Side-chain swaps in a minibinder against a DUF4183 protein

The target, a DUF4183 domain-containing protein from Bacillales (possibly one domain of it): MKKKDIPKPYLNYPAVFSTEIRTFIPAPVKCFEFYTISDGLKREYSNNDALKGYGNQKILDPSKTSFNNLFVNGILQPKVSYKVKEGSLFFITEDLPPAGVPIILQMIVV

The starting 64-residue minibinder: SEKPKLKDYLTLIRNLIPDLAGVAYDLARRPGLSEKEKLRRLRYSAEDVAEKIAKIIEIAEENA

Predicted starting complex, target first:
Amino acid sequence: MKKKDIPKPYLNYPAVFSTEIRTFIPAPVKCFEFYTISDGLKREYSNNDALKGYGNQKILDPSKTSFNNLFVNGILQPKVSYKVKEGSLFFITEDLPPAGVPIILQMIVV
Amino acid sequence: SEKPKLKDYLTLIRNLIPDLAGVAYDLARRPGLSEKEKLRRLRYSAEDVAEKIAKIIEIAEENA
């Protein structure tokens, strides 16, 4: 048998960032991504929290994007769970992302 | 700049399906959440994806 019956989960951290898998973004569509790592403690992440060398270092004004996707540990989060404003991402959920997991805000302009 | 075509809008919609499936997959294995909370989060994610699909279709119609 060449493949496993169950996808191999990573404990708290995916091996592949979702945007690397989603190289399907069509050329006319602009996609800007803000990357950061959860500290497990804070609800608000700002431009100063941007992971160096990855994606866009700034969170765009949501009025300038068509829609946003938020991924925590590679898992899509619904819009009701967070708020975006220029330079800021804020988690509304009762829980917070576990410490060490990647947070990716994908900002799509169509 | 280049304008999106129907195939581009359909690609954006198609991308959301594995993203929603990923939510369901993660919730099935997530410790520390009740079944009720898992279903509530899945509902929110499904509604969010539906809203995005509707938005993409609306944009495509405006550009047709």
């Amino acid at each position: 048998m060449k493949k496993k019956d169950i996808p191999k989960p990573y404990l708290n951290y995916p091996a592949v960032f979702s945007t690397e898998i989603r190289t399907f973004i069509p050329a006319p569509v602009k996609c800007f991504e803000f990357y950061t790592i959860s500290d497990g403690l804070k609800r608000e992440y700002s431009n100063n929290d941007a992971l160096k060398g990855y994606g866009n270092q700034k969170i765009l004004d949501p009025s300038k994007t068509s829609f946003n996707n938020l991924f925590v540990n590679g898992i899509l989060q619904p819009k009701v769970s967070y708020k975006v404003k220029e330079g800021s991402l804020f988690f509304i959920t009762e829980d917070l992302p576990p410490a060490g997991v990647p947070i990716i805000l994908q900002m799509i302009v169509v | 700049s280049e304008k999106p075509k129907l195939k581009d809008y359909l690609t954006l919609i198609r991308n959301l399906i594995p993203d929603l499936a990923g939510v369901a997959y993660d919730l099935a294995r997530r410790p520390g959440l009740s079944e009720k909370e898992k279903l509530r989060r899945l509902r929110y994610s499904a509604e969010d994806v539906a809203e995005k699909i509707a938005k993409i279709i609306e944009i495509a119609e405006e550009n047709a």

The site combines nonpolar and charged patches. The binder's first helix lies against target F24, P26, P28, V29 and V110 and forms a salt bridge with target R22. Its second helix meets target strand residues F67 to N69 and target P78 to V80.

All structures and binding effects described here are computed predictions rather than measurements. Each variant is compared with the parent sequence, the best design so far, and its swaps are dropped unless the answer says otherwise. Residues belong to the binder unless marked as the target's.

Q: L12 rests against target P26, V29 and V110, while R41 has no steady partner. How would you characterise the impact of L12Q and R41E on the bound state?

A: It is predicted to be greatly destabilised, and no reliable pose emerges. Polar glutamine probably suits this nonpolar patch poorly, though the charge reversal may also matter.

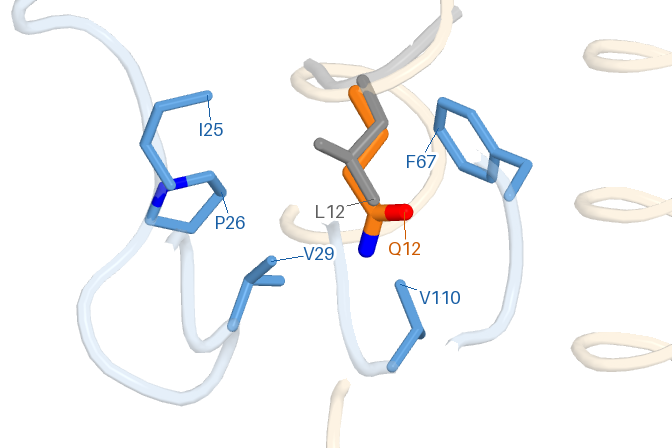
L12Q overlaid on the parent pose, with the old side chain gray, the new one orange and target residues, including P26, V29 and V110, blue. Only one of the repeated predictions is pictured each time, with dashes for its possible hydrogen bonds; the text counts only contacts that most of the models share.

Q: E51 pairs with target K79, K52 touches target F67 and hydrogen-bonds to target N68 and N69, and K55 grazes target S66. How do E51D, K52R and K55Q look for binding?

A: Poor; predicted binding deteriorates. The pose shifts, and R52 and Q55 add hydrogen bonds. However, the shorter D51 loses the salt bridge while R52 sits near positive target K79, which may outweigh those gains.

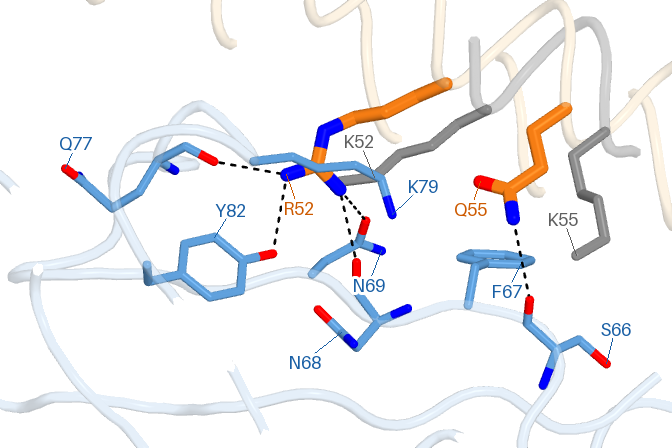
K52R and K55Q with target S66, N68, N69 and K79.

Q: D8 lies against target P26 and P28, and S45 brushes target P78. After D8N and S45H, does binding go down?

A: Yes, it is predicted to fall. In a shifted pose, N8 trades target P28 for a hydrogen bond to the target A27 backbone, and H45 engages target L76 to P78. These contacts do not readily explain the decline.

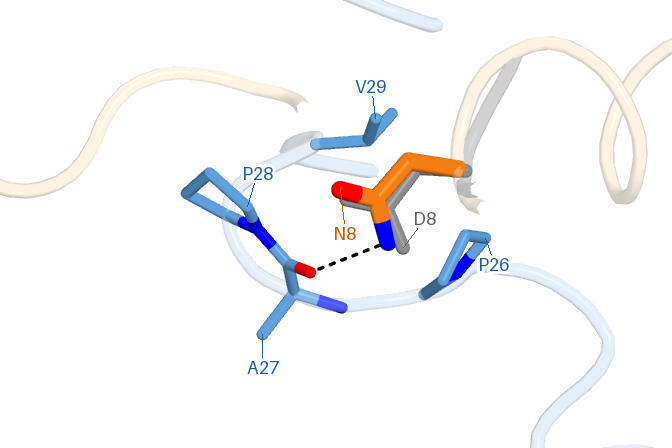
D8N near target P26, A27 and P28, with the old binder overlaid on the new pose.

Q: D8 contacts target P26 and P28, while V49 only just reaches target L76. What do D8I and V49Y do to the bound state?

A: The modelled state is severely destabilised, with no dependable pose. Tyrosine may be too bulky at position 49, but the two effects cannot be separated.

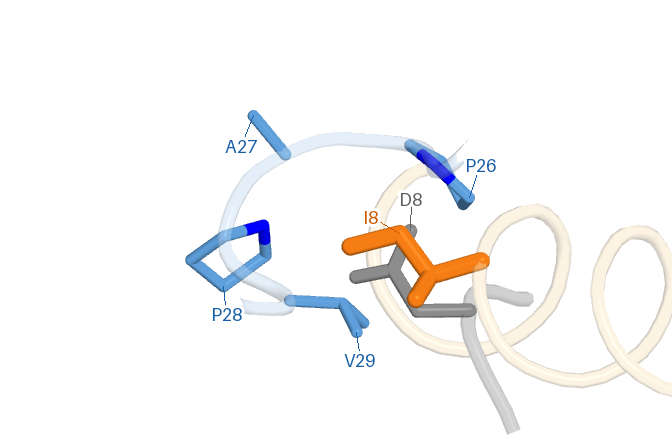
D8I with target P26, A27, P28 and V29.

Q: P4, in the opening loop, touches target P28, and G22, in the first helix, skims target I75. How do P4L and G22E look for binding?

A: Promising: predicted binding improves, and this becomes the parent sequence. The pose shifts, L4 covers target P28 and V29, and E22 forms a salt bridge with target K8, although D8 leaves target P28. Either wider nonpolar contact or the new charge pair could be responsible.

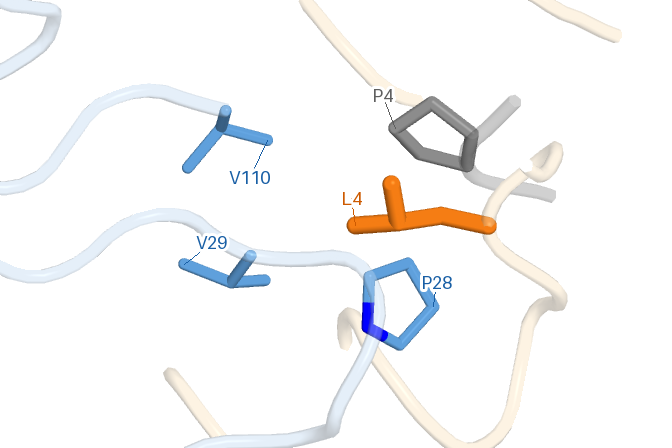
P4L with target P28, V29 and V110.

Q: L4 now meets target P28 and V29, and Y44 rests on target P78 and V80. Does binding drop after L4P and Y44D?

A: No, it stays about level in the prediction, so the parent sequence stands. P4 gives up target V29, while D8 regains target P28. D44 keeps both of tyrosine's partners, suggesting that the ring is dispensable.

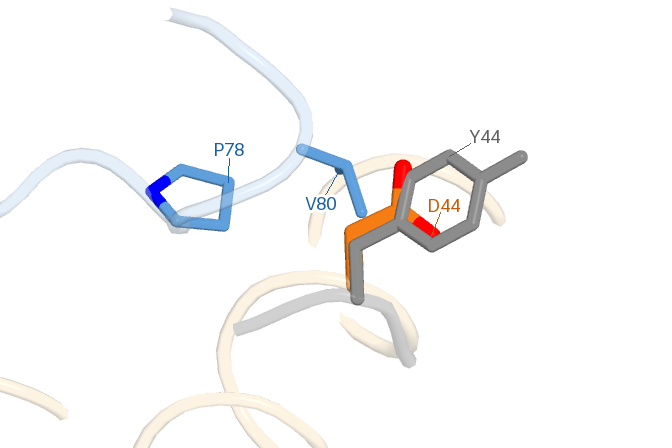
Y44D with target P78 and V80.

Q: P18 grazes target L11 and Y13, D26 touches target I75, and Y44 meets target P78 and V80. How do P18Y, D26V and Y44D affect the bound state?

A: It is predicted to be stabilised, and all three swaps carry forward. V26 and D44 keep the same partners, Y18 has no steady one, and D8 regains target P28. The contacts single out no swap as the cause.

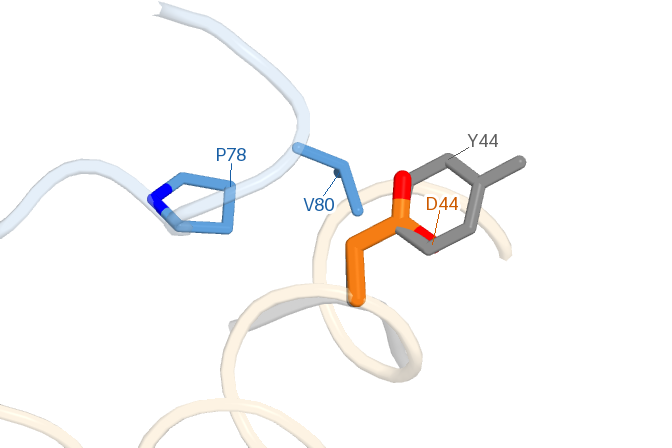
Y44D beside target P78 and V80.

Q: L4 contacts target P28 and V29, L12 contacts target P26 and V29, and Y18 has no steady partner. How do L4I, L12P and Y18F look for binding?

A: Very poor; computed binding deteriorates sharply. The binder shifts, positions 8 and 12 lose target P26, and N15 loses its hydrogen bond to the target F24 backbone. Proline lacks a backbone amide hydrogen and probably distorts the first helix.

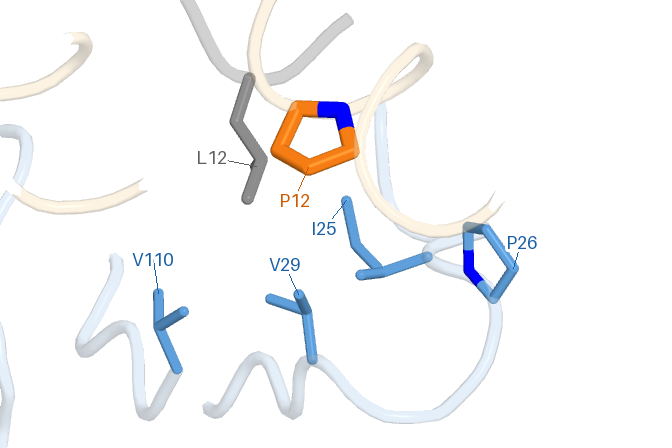
L12P with target I25, P26, V29 and V110.

Q: L12 sits on target P26 and V29, loop residue R30 brushes target D95, and K55 hydrogen-bonds to the target S66 backbone. Does binding fall with L12W, R30V and K55Y?

A: Yes, predicted binding falls steeply. W12 touches more of the target, but the pose moves, D8, Y9 and T11 shed contacts, and Y55 lacks the hydrogen bond. Bulky tryptophan may push its neighbours away from their partners.

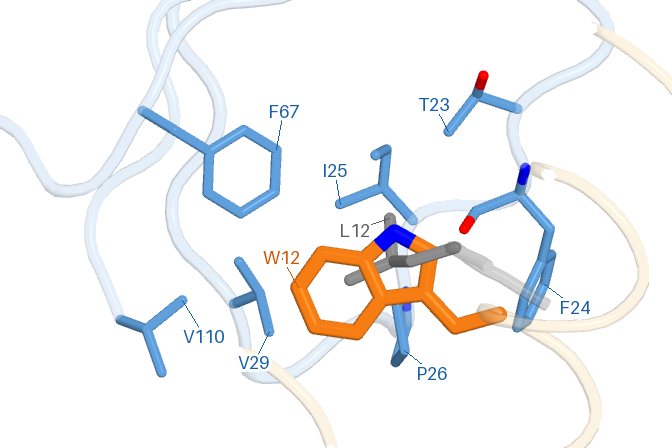
L12W with target I25, P26, V29, F67 and V110.

Q: D8 touches target P26 and P28, while D48 and K55 hydrogen-bond to the backbone at target K79 and S66 respectively. What is the impact of D8V, D48Y and K55L on the bound state?

A: The computed state is destabilised. Y48 bonds to target Y82 instead, L55 moves onto target F67, and V8 loses target P28. The new contacts apparently fail to compensate for what is lost, including both backbone bonds.

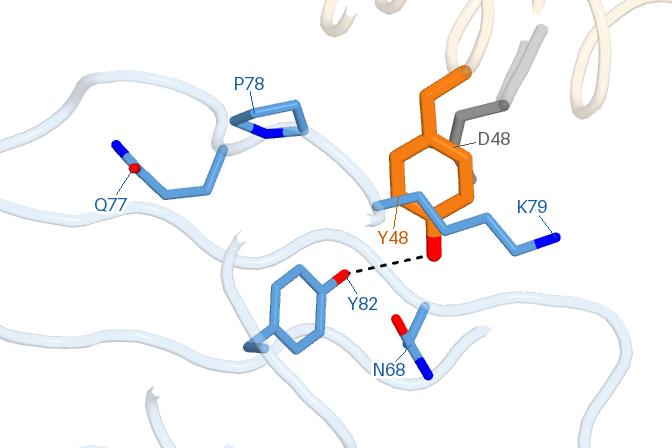
D48Y with target P78, K79 and Y82.

Q: D19 pairs with target R22 and touches target F71 and L76, while K52 hydrogen-bonds to target N68 and N69. How do D19S and K52E look for binding?

A: Very poor; binding is expected to be far weaker. S19 keeps only target L76, and E52 exchanges its hydrogen bonds for a salt bridge with target K79. D44 and D48 slip off target P78, suggesting that the original polar links help position the helices.

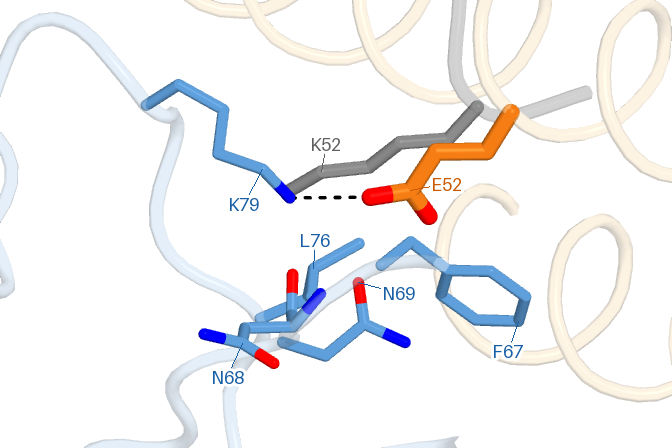
K52E with target F67, N68, N69 and K79.

Q: S1 has no lasting contact, R30 skims target D95, and V49 skims target L76. After S1W, R30M and V49R, does binding go down?

A: Yes, the predicted drop is large. The pose shifts, R49 presses against target L76, and neither W1 nor M30 finds a steady partner. A long, charged side chain beside that leucine may fit badly.

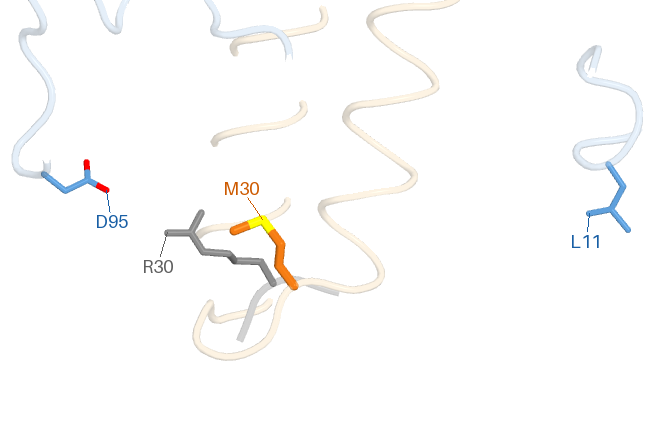
R30M with target L11 and D95.

Q: K7 has no steady partner, R41 now forms a salt bridge with target D95, and D44 touches target P78 and V80. How would you characterise the bound state after K7E, R41K and D44E?

A: It is destabilised in the model. E7 stays unengaged and E44 keeps the same neighbours, but K41 scarcely reaches target D95. Lysine retains the charge, yet probably lacks the reach that arginine offers.

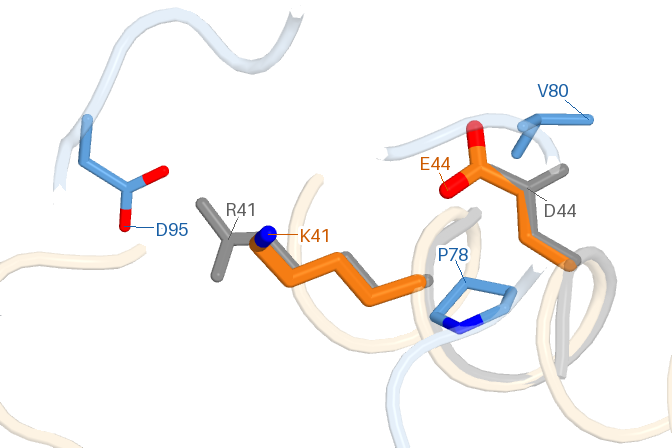
D44E and R41K with target P78, V80 and D95.

Q: K3 brushes target P28, and Y25 brushes target P9. How do K3M and Y25K look for binding?

A: Unremarkable, with predicted binding about unchanged, so neither is kept. M3 remains marginal, K25 has no steady contact, and L4 picks up target V110. Both swapped positions seem peripheral.

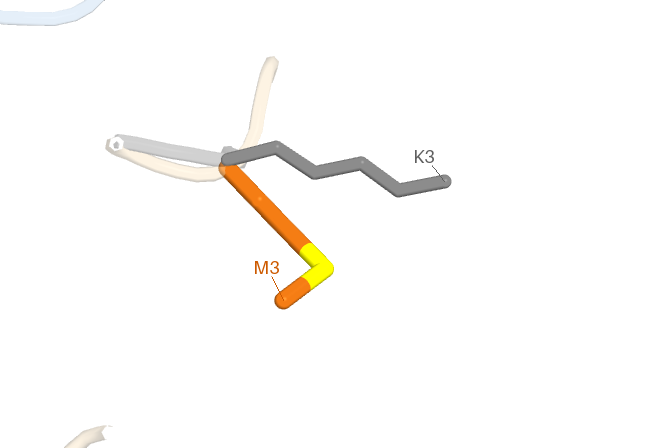
K3M, with no target residue close enough to draw.

Q: Y9 touches target V110, T11 touches target F24 and P26, and D48 meets target P78 and K79. Does binding weaken with Y9L, T11V and D48S?

A: Yes, modelled binding weakens. V11 keeps its partners and S48 keeps the backbone hydrogen bond, but the pose shifts and L9 hardly reaches target V110. The smaller side chains at positions 9 and 48 may leave a looser interface.

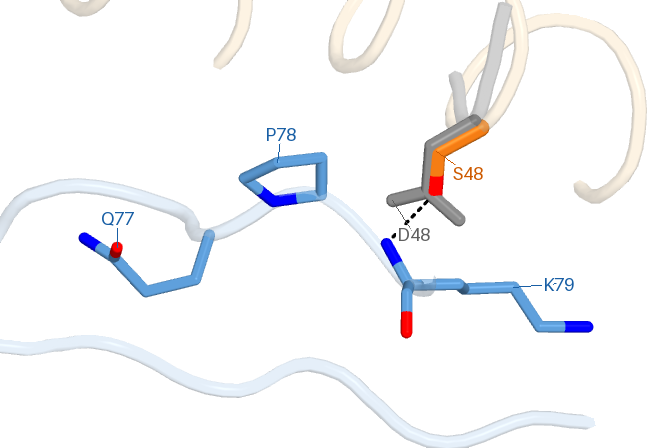
D48S with target Q77, P78 and K79.

Q: V26 lies against target I75, while K36 and E58, in the second helix, make no steady target contact. What do V26D, K36R and E58K do to the bound state?

A: The modelled state is stabilised, making this the parent sequence. The restored D26 still touches target I75, and R36 and K58 remain unengaged, so direct contacts do not explain the gain.

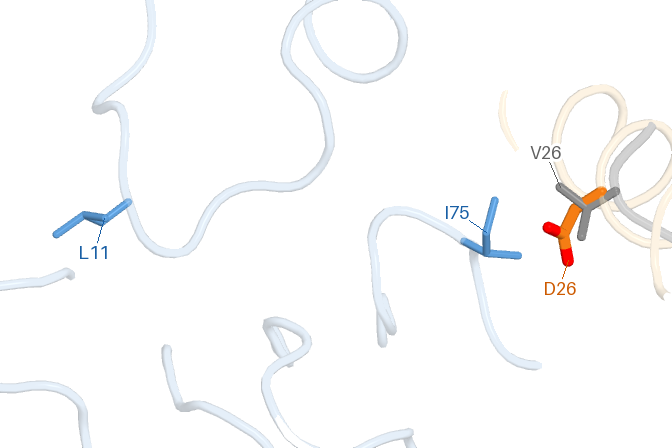
V26D with target L11 and I75.

Q: R14 grazes target I21 and F24, R41 pairs with target D95, and K55 bonds to the target S66 backbone. How do R14A, R41K and K55V look for binding?

A: Poor; computed binding declines. Y18 gains a hydrogen bond to target R22, but K41 loses the salt bridge and valine's side chain cannot hydrogen-bond. Those losses plausibly dominate.

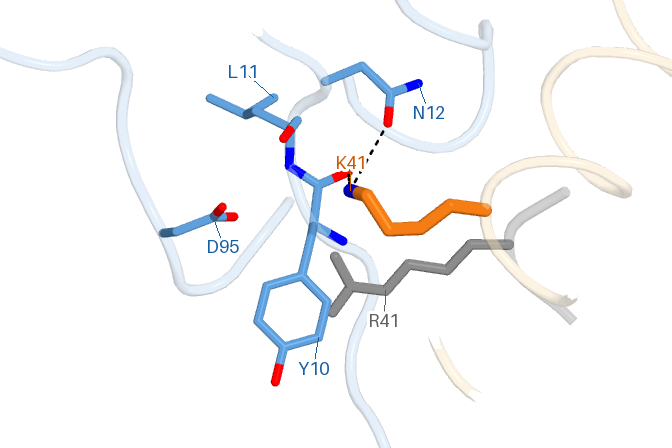
R41K with target Y10, L11, N12 and D95.

Q: D44 meets target P78 and V80, I56 meets target F67, and I59 meets target V110. After D44W, I56Y and I59Y, does binding go down?

A: Yes, drastically in the prediction, and no trustworthy pose remains. The large rings may overcrowd the interface. Position 44 accommodates tyrosine in the starting design, so suspicion leans towards the isoleucine swaps, though neither is tested alone.

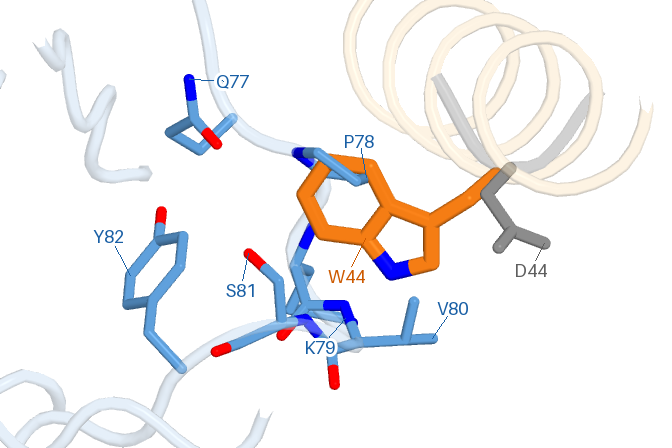
D44W overlaid on the parent pose, near target P78, K79 and V80.

Q: L16 skims target N69, and D26 touches target I75. How do L16I and D26Q affect the bound state?

A: It is predicted to be strongly destabilised. I16 reaches target F67, Q26 keeps target I75, and Y18 loses its contact with target I21. These modest changes leave the size of the loss unexplained.

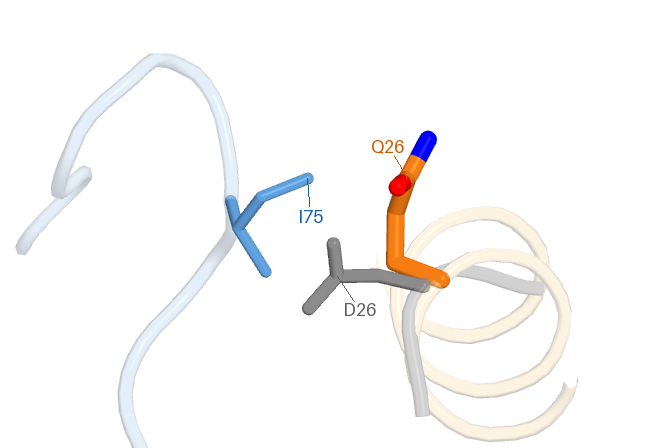
D26Q with target I75.

The best design overall carries P4L, P18Y, G22E, K36R, Y44D and E58K, and is predicted to bind far better than the start: SEKLKLKDYLTLIRNLIYDLAEVAYDLARRPGLSEREKLRRLRDSAEDVAEKIAKIIKIAEENA

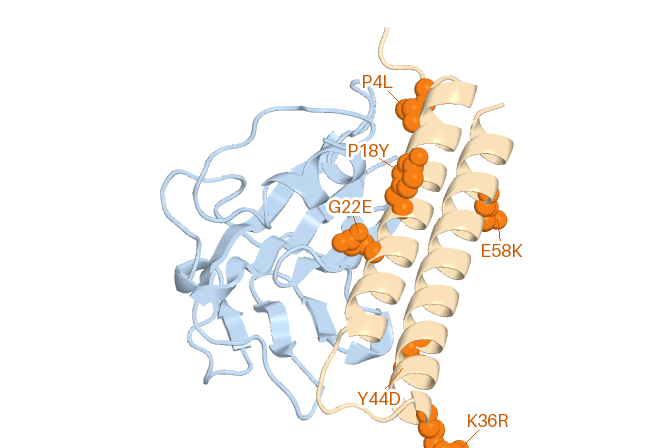
The final complex, with the target pale blue, the binder pale orange and side chains that differ from the start as orange spheres.

For this target, the predictions favour close nonpolar packing bordered by well-placed polar groups. L4, Y9, T11, L12 and I59 cover the patch formed by target F24, P26, P28, V29 and V110, assisted by D8. Y18 rests on target I21, V23 on target L76 and I56 on target F67.

Around this packing, they favour acidic D19 and E22 facing target R22 (the partner of E22 in the final model), acidic E51 facing target K79, and arginine at position 41 facing target D95. N15, D48, K52 and K55 supply hydrogen bonds to the target backbone, and K52 also bonds to target N69. A small aspartate suffices at position 44.

Every variant combines swaps, so lessons about single positions remain inferences. With that caution, the predictions favour keeping leucine at position 12 over glutamine, proline or tryptophan, avoiding bulkier residues at 49, 56 and 59, and leaving the polar network intact. Even conservative-looking swaps, such as R41K, E51D and L16I, appear only in variants predicted to bind more weakly.